# Interface substitutions in a minibinder against an ABM domain-containing protein

The binder covered a mixed surface of its target, an ABM domain-containing protein: helices bearing acidic and nonpolar side chains, a neighbouring strand, and a glycine-containing loop with backbone available for hydrogen bonding. All structures and binding outcomes were computed, not measured.

Target sequence: MSGVIDALFSYRIKPGMEDRYQAYLDKVLPVTEAQESYVLGYEIFRGDDGTYFQHERYENEEAIWKHMELTAIGQEDFAASTDMLSVSMLGELSQKFRDTYGIGVSYTPFRQVTR

Starting binder sequence (94 residues): MTLEEKAEEIVKAVKELFPDQNMSEETAKKALKVFKGSPELLKELLKELAESNSLAGFMYFNGAVALADEKRIKRAKKFLKEFTKNEEIKKVLS

Co-folded model of the target and the binder:
Amino acid sequence: MSGVIDALFSYRIKPGMEDRYQAYLDKVLPVTEAQESYVLGYEIFRGDDGTYFQHERYENEEAIWKHMELTAIGQEDFAASTDMLSVSMLGELSQKFRDTYGIGVSYTPFRQVTR
Amino acid sequence: MTLEEKAEEIVKAVKELFPDQNMSEETAKKALKVFKGSPELLKELLKELAESNSLAGFMYFNGAVALADEKRIKRAKKFLKEFTKNEEIKKVLS
Repeated sequence: MSGVIDALFSYRIKPGMEDRYQAYLDKVLPVTEAQESYVLGYEIFRGDDGTYFQHERYENEEAIWKHMELTAIGQEDFAASTDMLSVSMLGELSQKFRDTYGIGVSYTPFRQVTR
Repeated sequence: MTLEEKAEEIVKAVKELFPDQNMSEETAKKALKVFKGSPELLKELLKELAESNSLAGFMYFNGAVALADEKRIKRAKKFLKEFTKNEEIKKVLS
């Protein structure tokens, strides 16, 4: 069983696709808040350069599988409305997950100071 | 070309176009089936995605195909038909 996984990504909203991006938010955020206690965090930050930074924190890899299935209808809107600049996966991920979502580089714990 | 040789071309193209991403040979074979065996059209789509910074689109398509989920593939094809400017790609995805 994997531990906590952090998905970190940055993007710009495509010009003219703001309504489509809002549709993503409308389809995903309420579902995640109401039904997905295994999603430990789902935070979107607005950059002063017009980019967005998004941090999703999952209890484990299975939580990501559940999230992607439950919110699949919103994932199309995200893909259609954004220019994704980067994605980083932090945590131990199975080869099946990496193959499914095309993850070539991921990061596993090396040194930590936690409280 | 054999399906295996076509898939190897696609895997190499993905590494070139999306250096931090990956498409397994097994997934590439499935993606080729969606493109009716045309590595050329699939490469053109991949180039379009890369040029548009559509990493999310790549991951969305890859996931749908890797899972071989008919509903997700149908949604991914709809997305790709709306995304691409290439009429031959639109036809192959119909």

In the starting model, binder loop residues D20 and N22 formed backbone hydrogen bonds with the target's G102–V105 loop, as binder N53 did with target M84. The binder's fourth helix lay against target residues including W65, F78, A79 and T100, while its fifth reached A79 and A80. Each variant was built on, and compared with, the best design so far, termed the template. All substitutions were in the binder.

## 1. Y60L

Y60L appeared to improve predicted binding. In helix 4, tyrosine had rested against target E76 and A79, whereas leucine only grazed A79, although it reached E76 in later templates. The contacts did not explain the gain; a smaller aliphatic side chain may simply have fitted more easily. Y60L was carried forward.

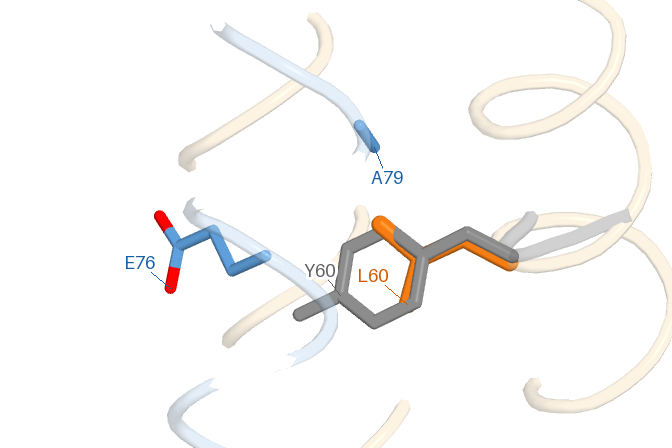
Y60L beside target E76 and A79, with the old side chain in gray, the new one in orange and target residues in blue. Throughout, dashed lines are the polar contacts of just the one model drawn; the text goes by what most predictions agree on, which may be fewer bonds.

## 2. Q21S/R72K

The computed verdict on Q21S/R72K was improved binding. Loop residue 21 remained in marginal contact with target G102 and G104. In helix 5, R72 had only skimmed target M68, E69 and Y101, but lysine formed a salt bridge with E69. This charge pair plausibly outweighed the loss of packing between binder A66 and target T100, although neither substitution was tested alone. Both entered the template.

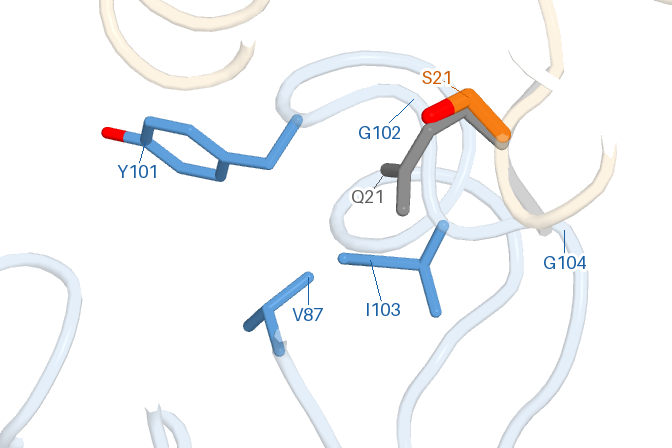
Q21S with target V87 and Y101–G104.

## 3. N53W/S54H

With N53W/S54H, the binder was predicted to hold the target far less firmly. Loop residue N53 had packed against target D83 and bonded to the M84 backbone, while S54 lightly touched target K14. The variant could not be placed reliably on the target, so crowding by the two larger rings remained a conjecture. The template was kept.

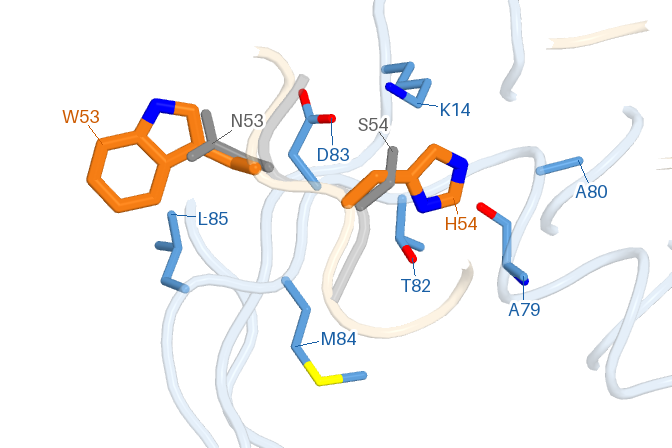
N53W/S54H among target K14, A79, A80 and T82–L85.

## 4. N53G/A56G

N53G/A56G appeared to impair modelled binding. G53 preserved the backbone bond to target M84 but gave up packing against D83. In helix 4, the A56 methyl group had sat against target F78 and A79, whereas glycine only brushed A79 and M84; binder L60 also lost its packing with target E76. Reduced packing and a more flexible backbone probably both contributed. Neither substitution was retained.

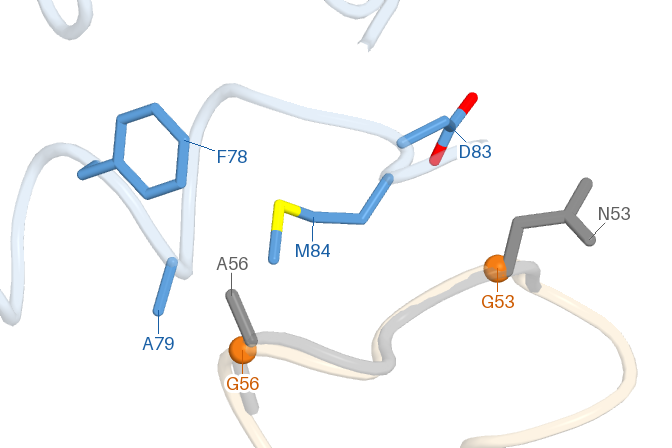
N53G/A56G with target F78, A79, D83 and M84.

## 5. L67A

For L67A, the predicted verdict was much worse binding. The helix 4 leucine had packed against target W65 and T100, and alanine made no stable contact. This single substitution suggested that a nonpolar side chain long enough to reach the tryptophan was an important anchor. L67 stayed.

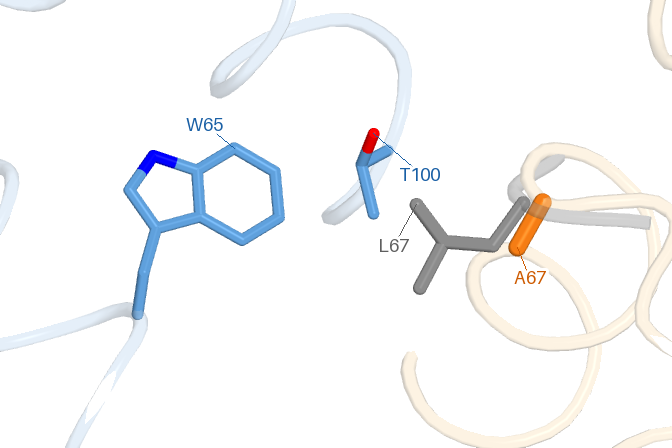
L67A with target W65 and T100.

## 6. N53R

With N53R, the binder was expected to hold the target about as firmly as before. Arginine preserved both the packing against target D83 and the backbone bond to M84, and binder S52 gained a hydrogen bond to target K14. No salt bridge to D83 appeared, which may explain why the positive charge brought no advantage. The template retained N53.

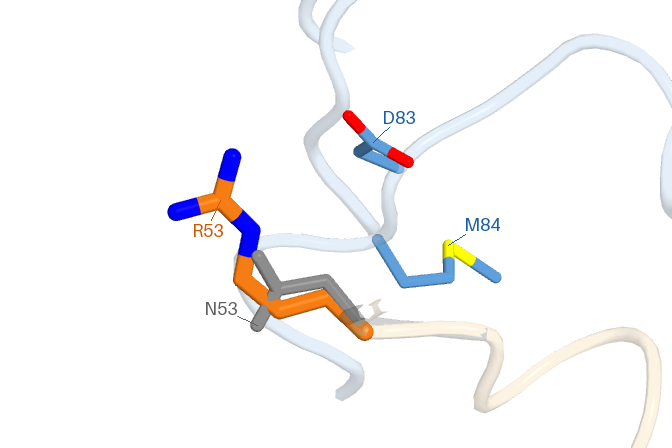
N53R with target D83 and M84.

## 7. D20N/N62A

D20N/N62A appeared to weaken predicted binding. Loop residue 20 bonded to the backbone of target G104 as either aspartate or asparagine. In helix 4, N62 had hydrogen-bonded to the backbone of target D99 and T100, near the end of a helix, whereas alanine scarcely reached T100. Losing that amide seemed the likelier cause, despite added packing by binder N22 and A66. The pair was discarded.

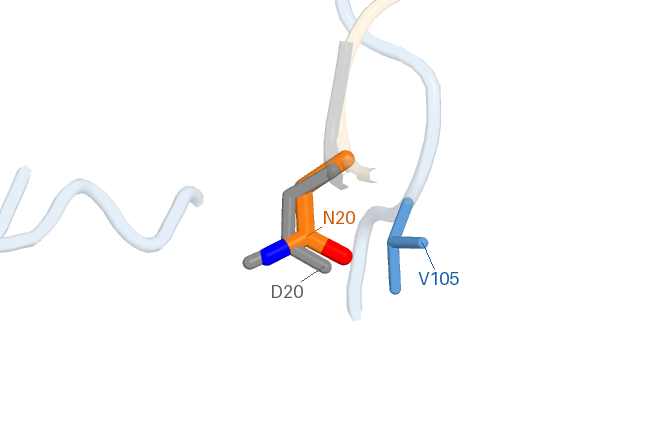
D20N beside target V105.

## 8. L60H

The modelled verdict on L60H was worsened binding. Both side chains packed against target E76 from helix 4, so the contacts offered no explanation. Together with variant 1, the result suggested that this site preferred an aliphatic group to a ring bearing polar atoms. Leucine was kept.

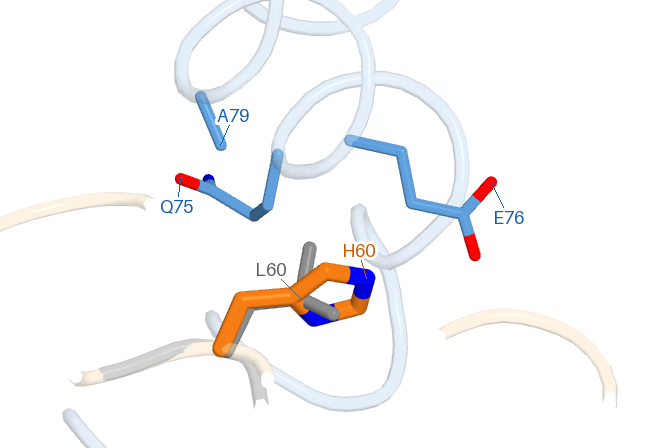
L60H with target Q75, E76 and A79.

## 9. N22Y

With N22Y, the binder was predicted to hold the target far more firmly. The loop asparagine had offered only a backbone bond to target G102. Tyrosine lay along target R98, D99 and G102–G104, hydrogen-bonding to Q95 and D99 and to the backbone of R98 and D99. Binder S21 gained a bond to the G102 backbone, while binder D20 lost its bond to G104.

Tyrosine probably suited this site because a flat ring can approach glycine backbone closely while its hydroxyl reaches polar groups beyond. N22Y joined the template.

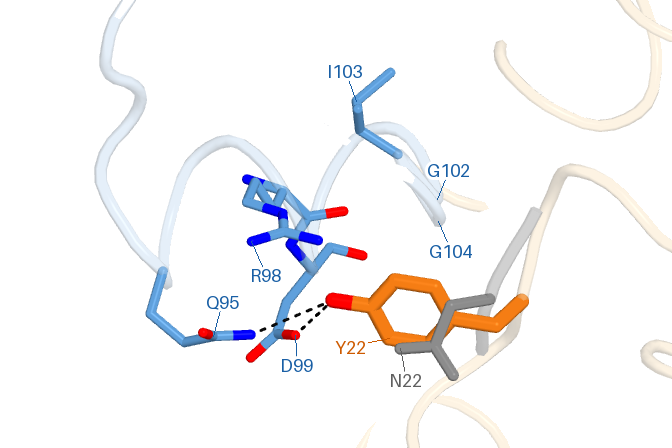
N22Y with target Q95, R98, D99 and G102–G104.

## 10. A66L/K72F

A66L/K72F appeared to impair computed binding severely. In helix 4, leucine extended the packing of residue 66 from target T100 to D99 as well, but binder N62 lost its bond to the T100 backbone. In helix 5, phenylalanine removed the salt bridge to target E69 and found no lasting partner. Either crowding near N62 or loss of the charge pair could have been responsible. The template was unchanged.

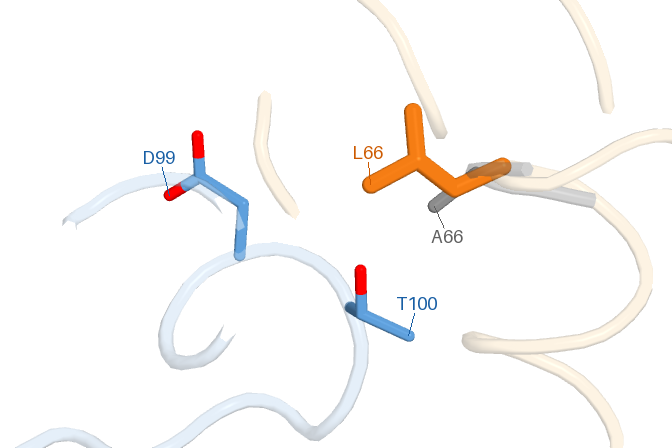
A66L with target D99 and T100.

## 11. Y22K

For Y22K, the computed verdict was much weaker binding. Lysine replaced the tyrosine's packing and polar network with a backbone bond to target G102 and formed no salt bridge with nearby D99. Binder S21, S52 and L67 also lost contacts, and new backbone bonds from binder D20 to target G104 and V105 did not compensate. A long, flexible cation was evidently a poor substitute for the ring, and Y22 stayed.

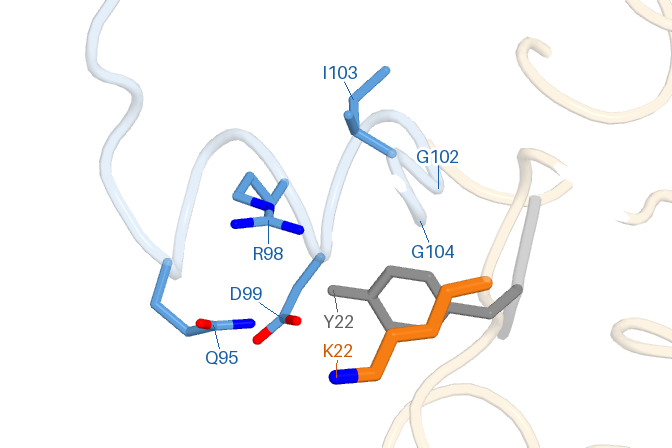
Y22K with target Q95, R98, D99 and G102–G104.

## 12. A56G/R75E

With A56G/R75E, the modelled binder held the target much less firmly. G56 again gave up close packing against target F78 and A79. In helix 5, R75 had lain against target I73 and E76 and formed a salt bridge with the latter; glutamate instead put a negative charge beside E76. Repulsion probably compounded the packing loss, although their shares could not be separated. Neither change was kept.

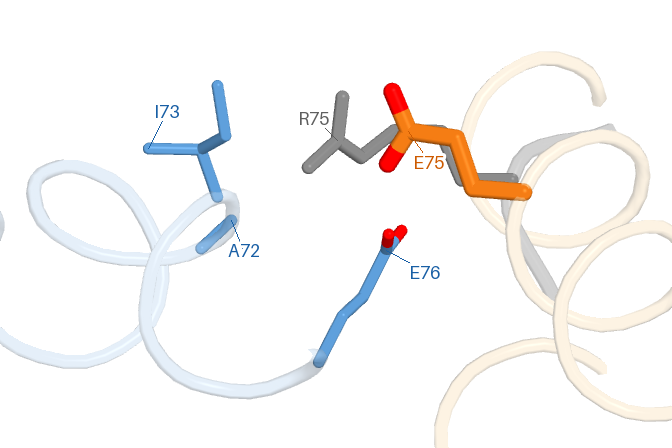
R75E with target A72, I73 and E76.

## 13. Y22N/K72F

Y22N/K72F appeared to reduce predicted binding sharply. Reversion to asparagine left loop residue 22 with just a backbone bond to target G102. Binder F72 packed against target A72 but lost the salt bridge to E69. Given variant 9, removing tyrosine could have accounted for much of the decline, leaving the cost of K72F uncertain. The template was retained.

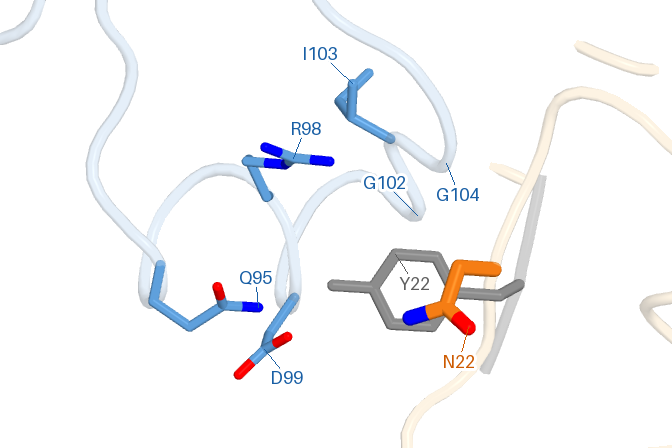
Y22N with target Q95, R98, D99 and G102–G104.

## 14. G63D/R75K

The predicted verdict on G63D/R75K was greatly worsened binding. G63 in helix 4 had formed a backbone bond with target T100, and R75 in helix 5 had paired with target E76. No dependable bound arrangement emerged for the variant. Because lysine conserved the positive charge, a carboxylate at the close approach to T100 seemed the more probable cause, but this was not isolated. Both were dropped.

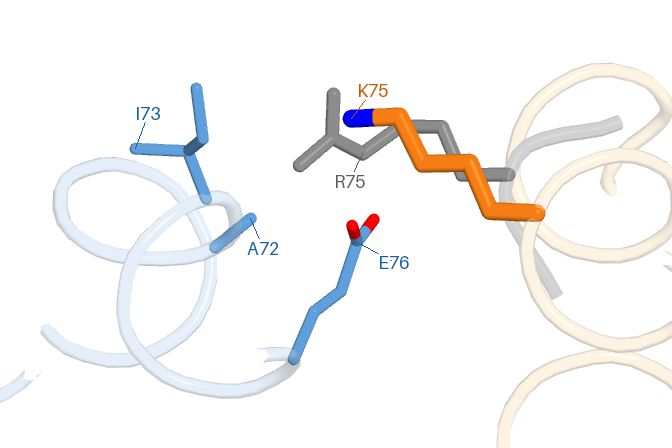
R75K with target A72, I73 and E76.

## 15. S21A/L55I

With S21A/L55I, the binder was expected to hold the target less firmly. Alanine lacked the hydroxyl through which loop residue S21 had bonded to the target G102 backbone, and neighbouring Y22 lost contacts with target Q95, I103 and the D99 backbone. In helix 4, isoleucine packed against target M84 as leucine had. Serine may therefore have helped position the tyrosine, although a cost from L55I could not be excluded. Neither was adopted.

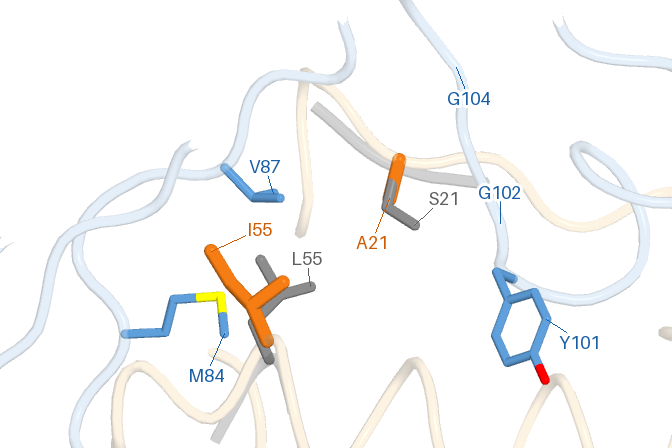
S21A/L55I with target M84, V87, Y101, G102 and G104.

## 16. N53D

N53D appeared to impair predicted binding. Aspartate maintained this loop's packing against target D83 and its backbone bond to M84, but placed a like charge next to D83. Since asparagine and aspartate are almost the same shape, and arginine had been tolerated here, electrostatic repulsion was the simplest interpretation. N53 remained.

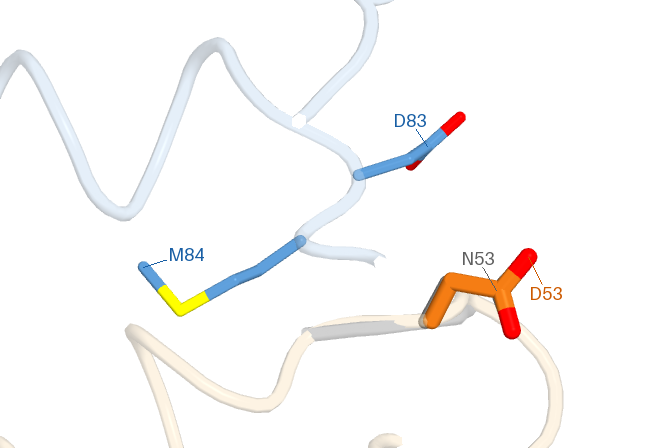
N53D with target D83 and M84.

## 17. Y22P

For Y22P, the modelled verdict was far poorer binding. Proline still lay against target G102 and G104 but lost the packing with R98, D99 and I103 and all of the tyrosine's hydrogen bonds. Covering the glycines was apparently insufficient without the reach and hydroxyl of the aromatic side chain. The template kept Y22.

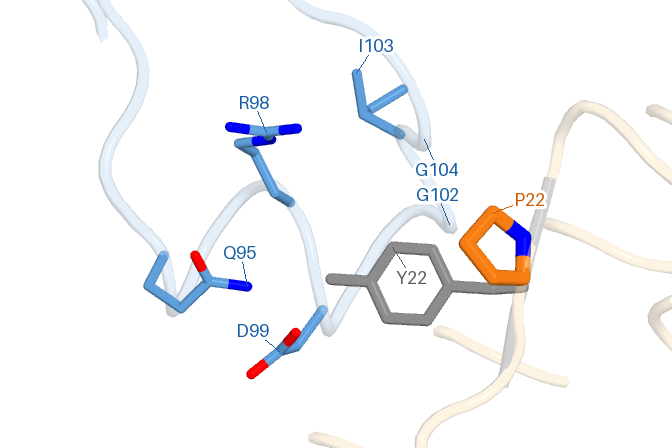
Y22P with target Q95, R98, D99 and G102–G104.

## 18. N53Y/R75M

With N53Y/R75M, the binder was predicted to hold the target less firmly. Y53 preserved the loop's contacts with target D83 and M84. In helix 5, methionine still touched target E76 but lost the salt bridge and the packing against I73. This pointed to a role for the charge of R75, consistent with variant 12, although position 75 was never changed alone. The pair was not carried forward.

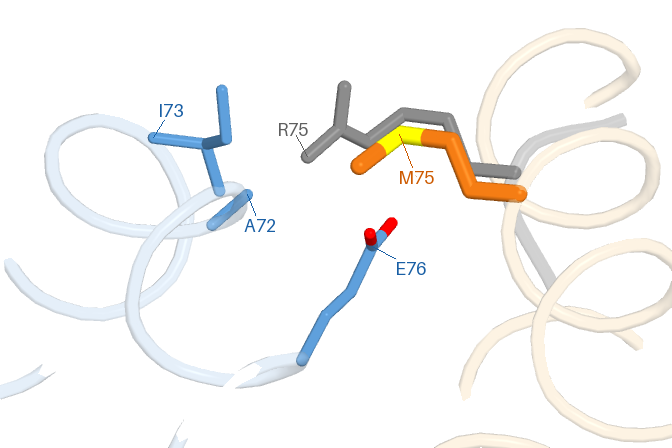
R75M with target A72, I73 and E76.

## 19. D20N/G63A

D20N/G63A appeared to improve computed binding. D20 had only brushed target G102 and G104, whereas N20 restored the loop's backbone bond to G104. In helix 4, A63 kept the backbone bond to target T100 and added packing against T100 and Y101. Its methyl group may have filled a small gap and stabilised the helix. The G104 bond had also returned in several poorer variants, making alanine the likelier contributor, but neither substitution was isolated. Both were retained.

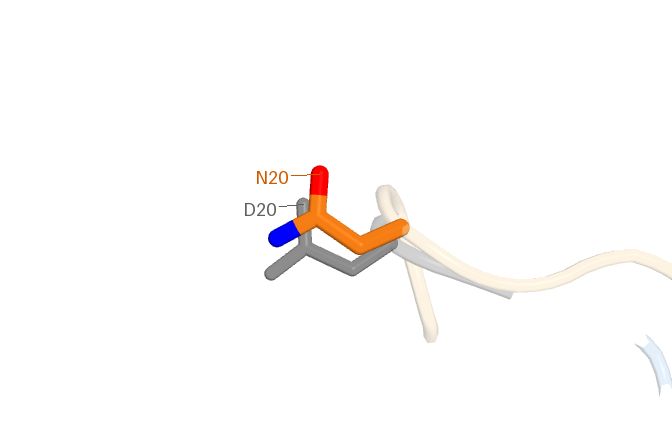
D20N, with no target residue near enough to be drawn.

## The resulting design

Variant 19 was the best design overall. It carried D20N/Q21S/N22Y/Y60L/G63A/R72K, had a confidently modelled interface and was predicted to bind far better than the starting binder.

Final binder sequence: MTLEEKAEEIVKAVKELFPNSYMSEETAKKALKVFKGSPELLKELLKELAESNSLAGFMLFNAAVALADEKKIKRAKKFLKEFTKNEEIKKVLS

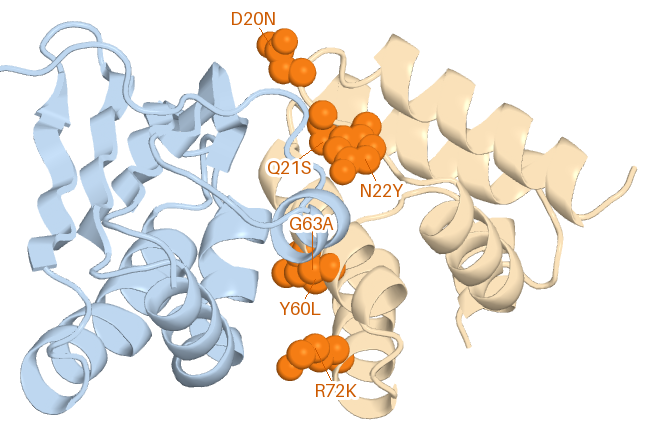
The whole final complex, with the target in pale blue, the binder in pale orange and side chains that differ from the start as orange spheres.

## What the predictions favoured

The clearest preferences were for tyrosine at binder position 22, combining packing and hydrogen bonds within target Q95–G104, and leucine at 67, against target W65 and T100. Leucine was also preferred to tyrosine or histidine at 60. Binder L55, A56 and F79 supplied further nonpolar contact, although their individual contributions were not established.

Paired substitutions suggested, less directly, that the target favoured hydrogen-bonding side chains facing its backbone (binder S21 and N62), a small residue such as alanine at binder position 63, and positive charges opposite its E69 and E76 (binder K72 and R75). Binder position 53 bonded through its backbone and accepted asparagine or arginine about equally.

The predictions argued against replacing binder Y22, shortening L67 to alanine or placing an acid beside target D83. More tentatively, they disfavoured an acid at binder position 63 or 75, glycine at 56, extra bulk at 66, large rings at both 53 and 54, and exchanging either salt bridge for a nonpolar side chain.